# A nanobody against an ANR family transcriptional regulator

The starting design is a 126-residue nanobody (VHH) modelled against a largely helical surface of an ANR family transcriptional regulator from Enterobacterales.

Target sequence: MDKYHQFARIAVKAECDECYLTALQFWQKSIKTKEGYLHREWVNKRIEMCKNKIARKQKNSYQFYAK

Starting nanobody: EVQLVESGGGVVQPGGSLRLSCAASGFIIRSYSMYWYRQAAGIERELIASISTRGTAFYVDSVKGRFTISRDNSENTMYLQMNSLRAEDTGLYYCAKDGPGDSDTDTDPFGISLVWGQGTLVTVSS

In silico complex, binder last:
């Protein structure tokens, strides 16, 4: 299994566990591989989704703790 | 108020073991994904291990099989058991929390911010 698929598999599992910072890092590792270039548009969409999930969770948690 | 304090770093011979601790206050660790980062001299911080709220652990290749992340919810503390240590493991180790971020204007280029501890130094030398 090439490096792209190794990283992408971990990223998908991390997404399923809602561990979005881990997912983000492994998607970013996957896009830096030679094989990852072929999938770059898909991976960039996953990266943006992970960032949006992280930002939304952080804002929701802040509101909860601040009140 | 939200605070992370790392401890357990030290000097150890190659092949040795250390257990790092990350004591959390101001939040309940089982409610958040938790992370271990390390920073060797002259390079950026690297995420090396994480544990999800469901207890699933993730590792980068360089530490997989040697390091084990865990947490003790009754002590509100996360751990990193480091075995078979190598010289390249030398660095400053930080724990981090996925949680409340700064304002949108204070985020990094990816809009991500973390709560960080101060770090604990690990030196692996012969």

Numbering is sequential along each chain, not by an antibody scheme. In CDR2, Ser52, Arg54 and Thr56 surround target Asp17, Ser50 hydrogen-bonds to target Thr22, and Phe58 lies against the surface nearby. Tyr35 of CDR1 and several CDR3 residues gather around target Leu21. From the framework, Leu47 meets target Gln25 and Asp61 pairs with target Lys3.

All structures and all effects on binding described here are computed, not measured.

## Trial 1: Asp98Leu/Pro100Gly/Pro109Glu

In CDR3, Asp98 touches target Leu21 and forms a salt bridge with Lys57, Pro100 rests on target Ser61 and Tyr62, and Pro109 has no lasting contact. Asp98Leu/Pro100Gly/Pro109Glu leaves the nanobody a much stronger predicted binder, and the variant becomes the parent sequence.

Leu98 lies against target Leu21 and Ile54, Gly100 only grazes the target, and Glu109 stays free. A hydrophobic side chain probably suits this nonpolar patch better than a carboxylate, although no single mutation can be credited.

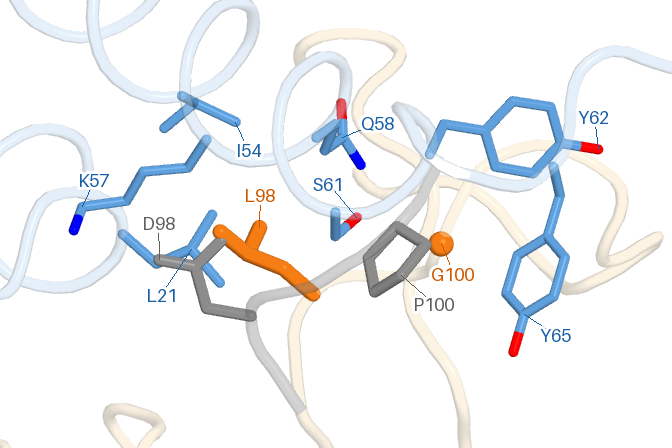
Asp98Leu and Pro100Gly near target Leu21, Ile54, Lys57 and Tyr62, with old side chains gray, new ones orange and target residues blue. In every panel, a dashed line is a polar contact in that particular model; some don't hold up in repeat predictions, and the text doesn't count them.

## Trial 2: Gly100Glu/Phe110Tyr/Leu114Tyr

Binder Gly100 brushes target Ser61 and Tyr62, Phe110 lies on target Leu24, Gln28 and Lys51, and Leu114 meets target Leu21. Swap in Gly100Glu/Phe110Tyr/Leu114Tyr and the nanobody is predicted to bind much like the parent sequence, which is retained.

Glu100 skims target Lys57 and Gln58, Tyr114 keeps the Leu21 contact, and Tyr110 disengages. The Phe110 contacts may be dispensable, or the other mutations may compensate.

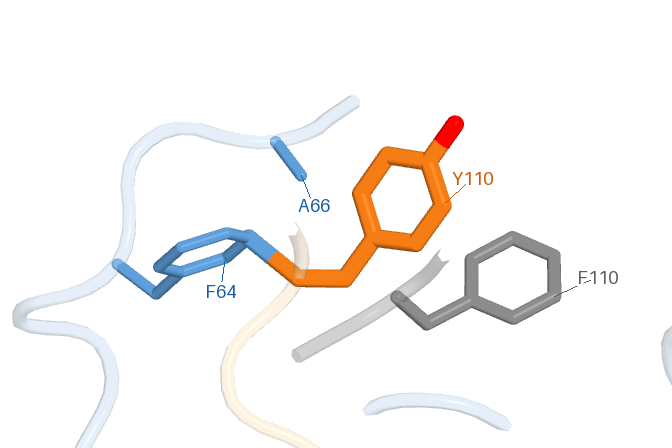
Phe110Tyr with target Phe64 and Ala66, the old binder overlaid on the new pose.

## Trial 3: Tyr35Phe/Ser50His/Glu109Leu

Binder Tyr35 sits against target Cys19 and Leu21 and hydrogen-bonds to the Leu21 backbone. Ser50 bonds to target Thr22, while Glu109 has no steady partner. The Tyr35Phe/Ser50His/Glu109Leu mutant is predicted to be strongly affinity-reducing and is dropped.

No reliable pose emerges. Phenylalanine lacks the hydrogen-bonding hydroxyl and histidine needs more room than serine, so either could be responsible.

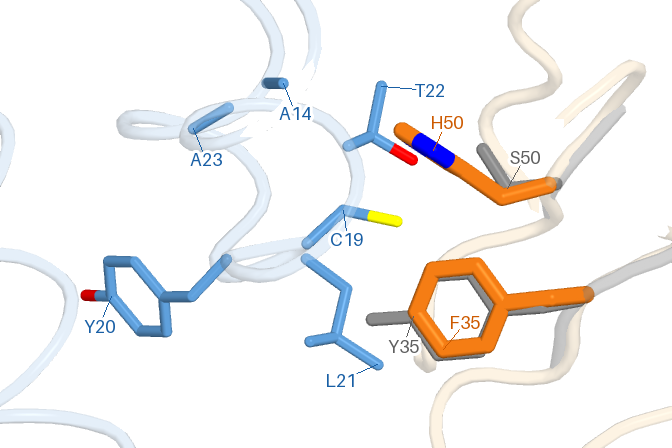
Tyr35Phe and Ser50His overlaid on the earlier pose, near target Cys19, Leu21 and Thr22.

## Trial 4: Ser52Trp

Binder Ser52 nestles against target Asp17 and hydrogen-bonds to it. With Ser52Trp, the modelled association seems to deteriorate sharply, so serine stays.

The nanobody can no longer be placed with confidence. The indole probably does not fit where a small hydroxyl meets the carboxylate.

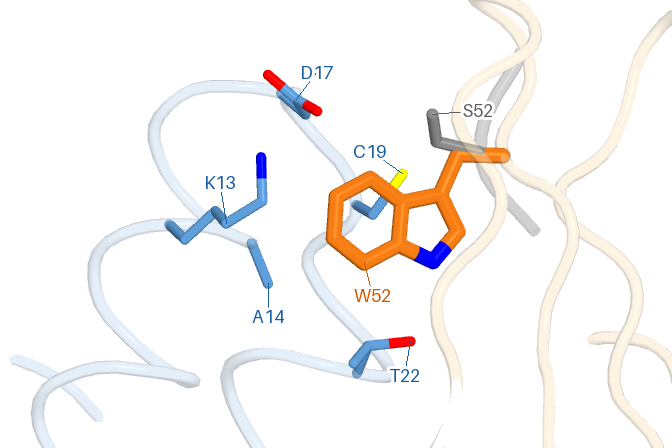
Ser52Trp with target Asp17, Cys19 and their neighbours.

## Trial 5: Phe58Lys

Binder Phe58 covers target Lys13, Ala14, Cys19 and Thr22. If you make Phe58Lys, predicted binding goes down steeply, and the mutation is discarded.

The variant has no dependable pose. Lysine likely fails to replace the ring's broad nonpolar face, and it would put positive charge near target Lys13.

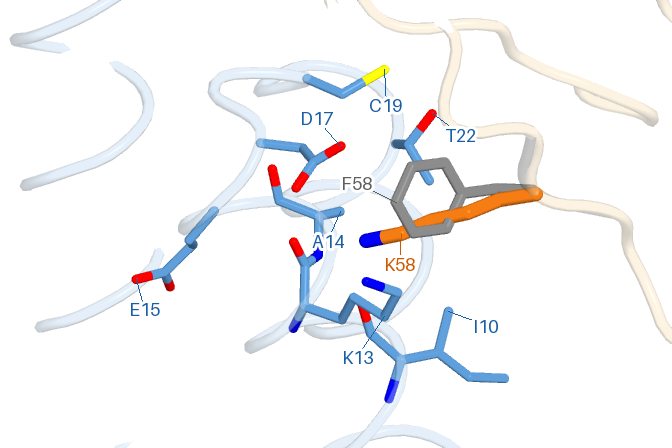
Phe58Lys overlaid on the earlier pose, near target Lys13, Ala14, Cys19 and Thr22.

## Trial 6: Leu98Ile

Binder Leu98 contacts target Leu21 and Ile54. Leu98Ile leaves the nanobody a stronger predicted binder and enters the parent sequence.

Ile98 keeps those partners and also reaches target Gln58. Branching closer to the backbone may fill this patch better in the present loop while preserving its hydrophobic character.

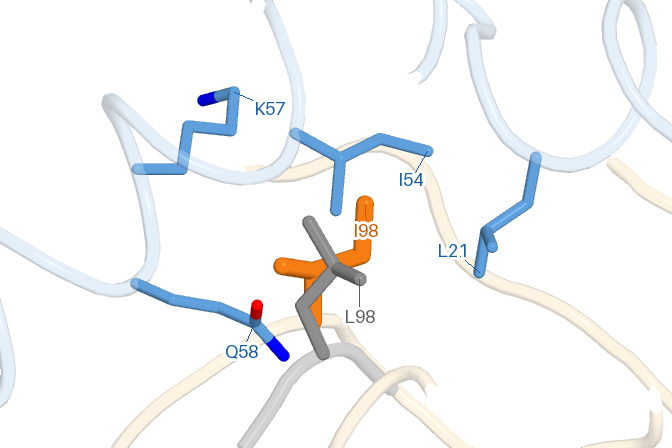
Leu98Ile with target Leu21, Ile54, Lys57 and Gln58.

## Trial 7: Asp104Ser

Asp104, in CDR3, makes no persistent contact with the target. Swap in Asp104Ser and the nanobody ends up with about the same computed binding, so the parent sequence stands.

Ser104 is equally unengaged, which probably explains why removing the charge matters little.

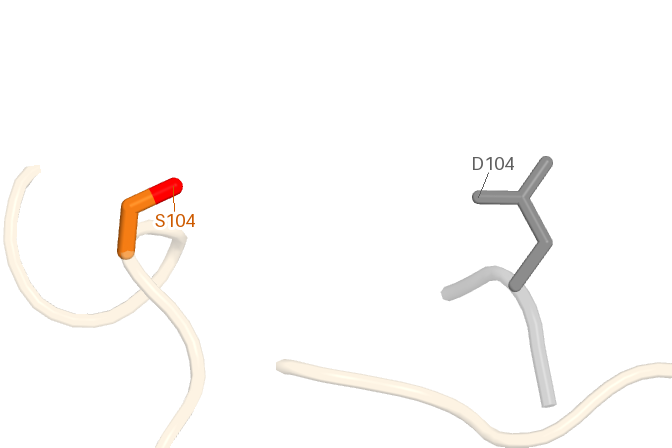
Asp104Ser, the old binder overlaid on the new pose, with no target residue close enough to draw.

## Trial 8: Ser113Pro

Ser113, in CDR3, hydrogen-bonds through its backbone to target Gln58. The Ser113Pro mutant is classed as affinity-neutral in the prediction and is not adopted here.

Pro113 makes only glancing contact with Gln58. That bond may contribute little, or a stiffer loop may offset its loss.

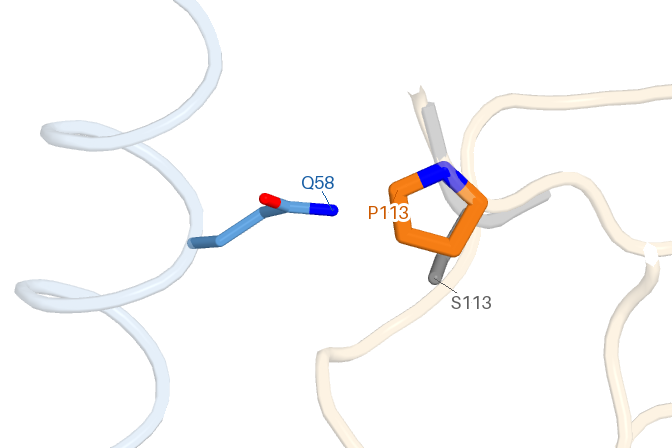
Ser113Pro beside target Gln58.

## Trial 9: Tyr35Val/Gly101Tyr/Leu114Gln

Binder Tyr35 and Leu114 both lean on target Leu21, with Tyr35 also bonding to its backbone and touching Cys19. Gly101 has no regular partner. With Tyr35Val/Gly101Tyr/Leu114Gln, the predicted association seems to deteriorate greatly, and the parent sequence is kept.

No trustworthy pose results. A shorter side chain at 35 and a polar one at 114 plausibly undo the enclosure of target Leu21, though an effect of Tyr101 cannot be excluded.

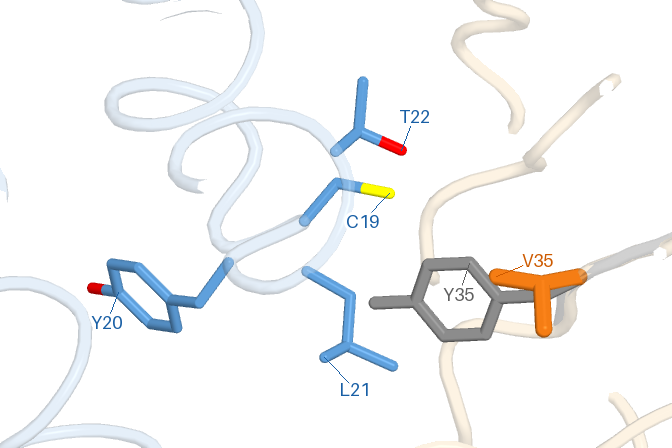
Tyr35Val overlaid on the earlier pose, near target Cys19, Tyr20, Leu21 and Thr22.

## Trial 10: Arg54Lys/Ile98Leu/Ser113Pro

Binder Arg54 forms a salt bridge with target Asp17, Ile98 contacts target Leu21, Ile54 and Gln58, and the Ser113 backbone bonds to that glutamine. If you make Arg54Lys/Ile98Leu/Ser113Pro, predicted binding goes up, and all three mutations are carried forward.

Lys54 rests against Asp17 without the salt bridge, Leu98 meets target Leu21, Ile54 and Lys57, and Pro113 holds the backbone bond. Binder Phe58 gains target Ile10, while it and Thr56 stop packing against Asp17. Since leucine trails isoleucine in trial 6 and proline alone is neutral, a CDR2 adjustment around Lys54 is a possible cause, but it is not isolated.

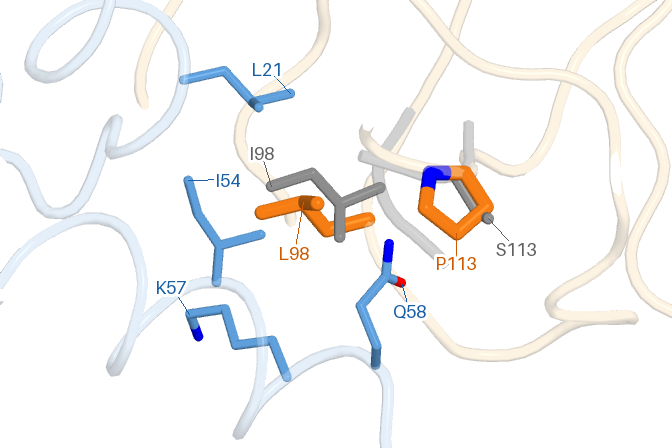
Ile98Leu and Ser113Pro with target Leu21, Ile54, Lys57 and Gln58.

## Trial 11: Gly99Tyr/Phe110Thr/Pro113Asn

The backbones of binder Gly99 and Pro113 bond to target Gln58, and Phe110 lies across target Leu24, Gln25 and Gln28. Gly99Tyr/Phe110Thr/Pro113Asn leaves the nanobody a much weaker predicted binder and is rejected.

Both backbone bonds survive, but Thr110 loses its hold and binder Ser33 leaves target Cys19. Lost packing may contribute, yet position 110 also disengages in trial 2 without a net cost, so strain from replacing Gly99 is another candidate.

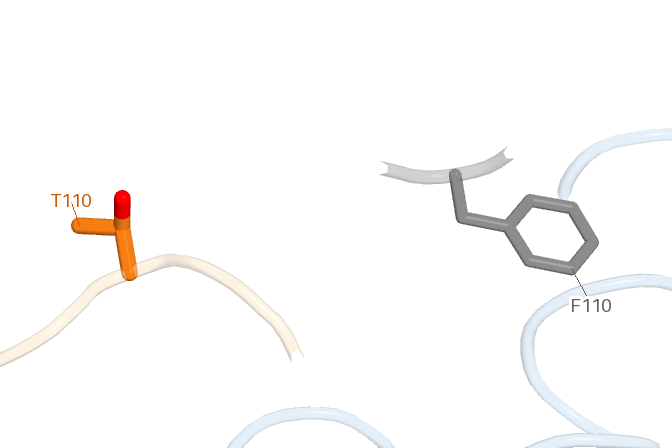
Phe110Thr, the old binder overlaid on the new pose, with no target residue near enough to draw.

## Trial 12: Tyr59Phe/Ser103Leu/Asp108Ser

Binder Tyr59 grazes target Phe26, Asp108 grazes target Leu21, and Ser103 has no stable contact. Swap in Tyr59Phe/Ser103Leu/Asp108Ser and the nanobody ends up a weaker predicted binder, so the parent sequence stays.

Phe59 remains marginal, Leu103 brushes target Ser61, and Ser108 is unengaged. Binder Phe110 loses target Gln25 and Gln28, suggesting a shift in CDR3, but the direct contacts do not explain the decline.

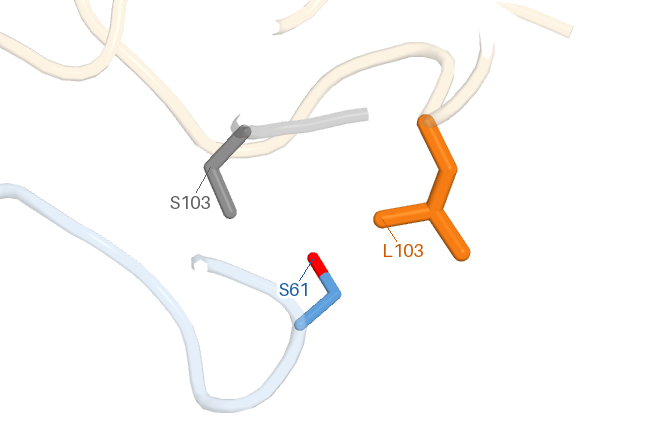
Ser103Leu near target Ser61, the old binder overlaid on the new pose.

## Trial 13: Phe58Glu/Leu98Phe/Gly99Ile

Binder Phe58 covers target Ile10, Lys13, Ala14, Cys19 and Thr22. Leu98 meets target Leu21, Ile54 and Lys57, and Gly99 bonds to target Gln58. The Phe58Glu/Leu98Phe/Gly99Ile mutant is computed to be strongly affinity-reducing and is set aside.

Its pose is uncertain. As in trial 5, a charge replaces the ring at 58, which may be enough, although added bulk in CDR3 could also interfere.

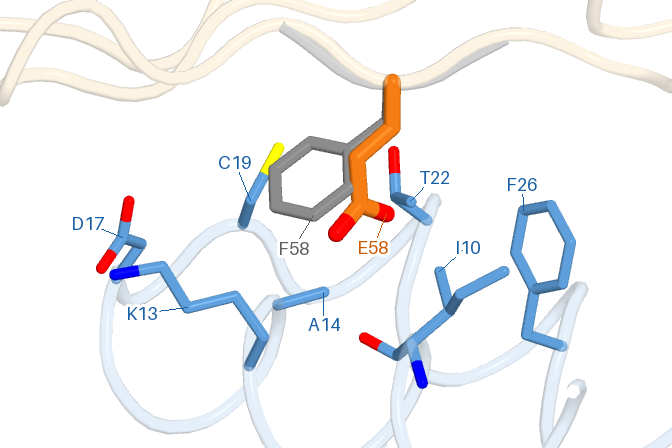
Phe58Glu overlaid on the earlier pose, near target Ile10, Lys13, Ala14, Cys19 and Thr22.

## Trial 14: Tyr35Asn/Ser52Pro/Thr56Phe

Binder Tyr35 engages target Cys19 and Leu21, while Ser52 and Thr56 hydrogen-bond to target Asp17. With Tyr35Asn/Ser52Pro/Thr56Phe, the modelled association seems to deteriorate severely, and none of the mutations is kept.

No convincing placement is found. Each mutation removes a hydroxyl that bonds to the target, so the polar network probably breaks down.

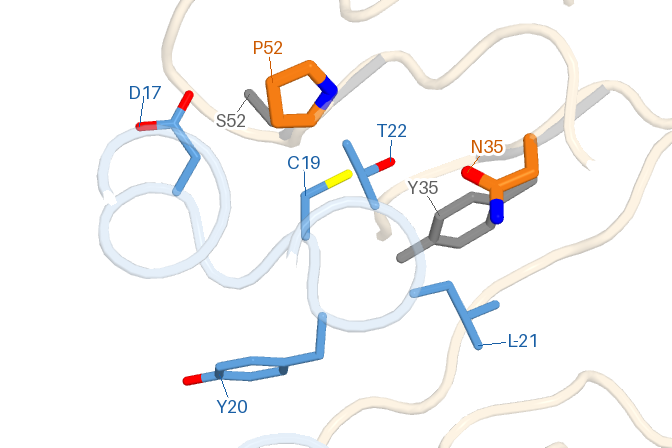
Tyr35Asn and Ser52Pro overlaid on the earlier pose, near target Asp17, Cys19 and Leu21.

## Trial 15: Gly99Lys/Gly100Thr/Glu109Gln

Binder Gly99 bonds through its backbone to target Gln58, while Gly100 and Glu109 lightly touch target Tyr62 and Gln25, respectively. If you make Gly99Lys/Gly100Thr/Glu109Gln, expected binding goes down, and the parent sequence is unchanged.

Lys99 loses the hydrogen bond, Thr100 settles on target Ser61, and Gln109 remains peripheral. The glycines may permit a loop shape that larger residues disfavor.

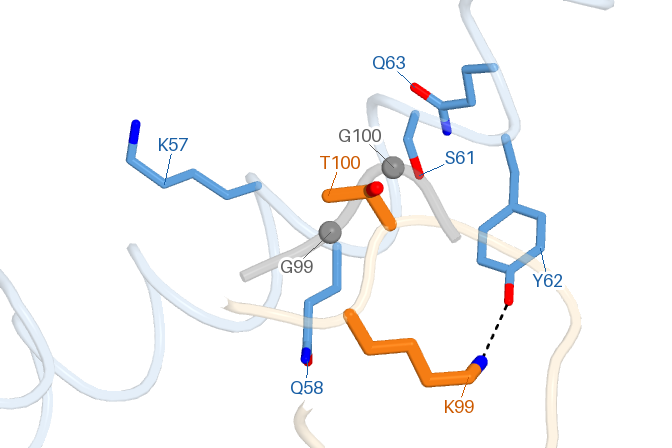
Gly99Lys and Gly100Thr with target Lys57, Gln58, Ser61 and Tyr62.

## Trial 16: Thr56Asn

Binder Thr56 hydrogen-bonds to target Asp17. Thr56Asn leaves the nanobody a far weaker predicted binder, so threonine is retained.

Asn56 keeps the bond and also presses against Asp17, and binder Leu98 gains target Gln58. These contacts do not account for the loss.

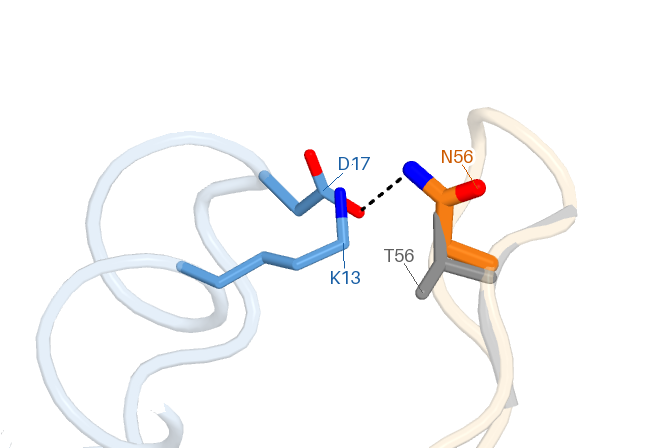
Thr56Asn with target Lys13 and Asp17.

## The resulting design: Arg54Lys/Asp98Leu/Pro100Gly/Pro109Glu/Ser113Pro

The best design comes from trial 10. It is predicted to bind far better than the start, and its interface is modelled with confidence.

Final sequence: EVQLVESGGGVVQPGGSLRLSCAASGFIIRSYSMYWYRQAAGIERELIASISTKGTAFYVDSVKGRFTISRDNSENTMYLQMNSLRAEDTGLYYCAKLGGGDSDTDTDEFGIPLVWGQGTLVTVSS

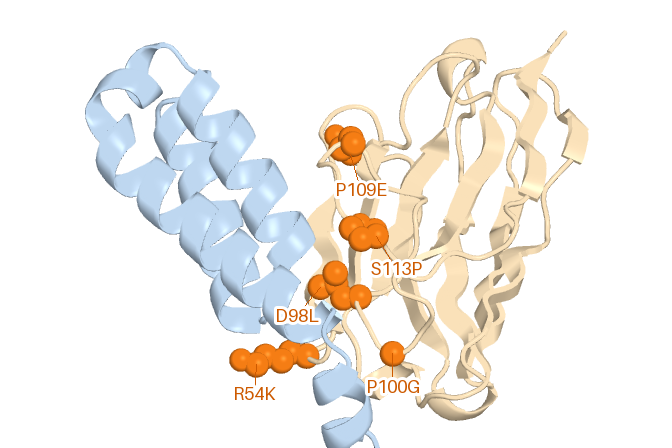
The final complex, with the target pale blue, the binder pale orange and side chains that differ from the start as orange spheres.

## What this target wants from a binder

The predictions favor a hydrophobic enclosure of target Leu21 and neighbouring Ile54, supplied by binder Tyr35, Leu47, Ile112, Leu114 and an aliphatic residue at 98. Isoleucine wins the direct comparison at 98, although the best design carries leucine. Tyr35 also bonds to the target backbone, and every combination replacing it fares much worse.

In CDR2, they favor small hydroxyl side chains, with Ser50 facing target Thr22 and Ser52 and Thr56 facing target Asp17. Lysine is acceptable at 54, and Phe58 provides an aromatic cover for the patch around target Ala14 and Cys19. In CDR3, they favor backbone bonding to target Gln58 and probably glycine at 99, though that position is only changed in combinations.

The predictions argue against bulk at binder position 52, charge at 58 and asparagine at 56. Preserving a contact does not guarantee predicted affinity: Thr56Asn keeps its hydrogen bond and fares badly, while the gains in trials 1 and 10 each come with the loss of a salt bridge.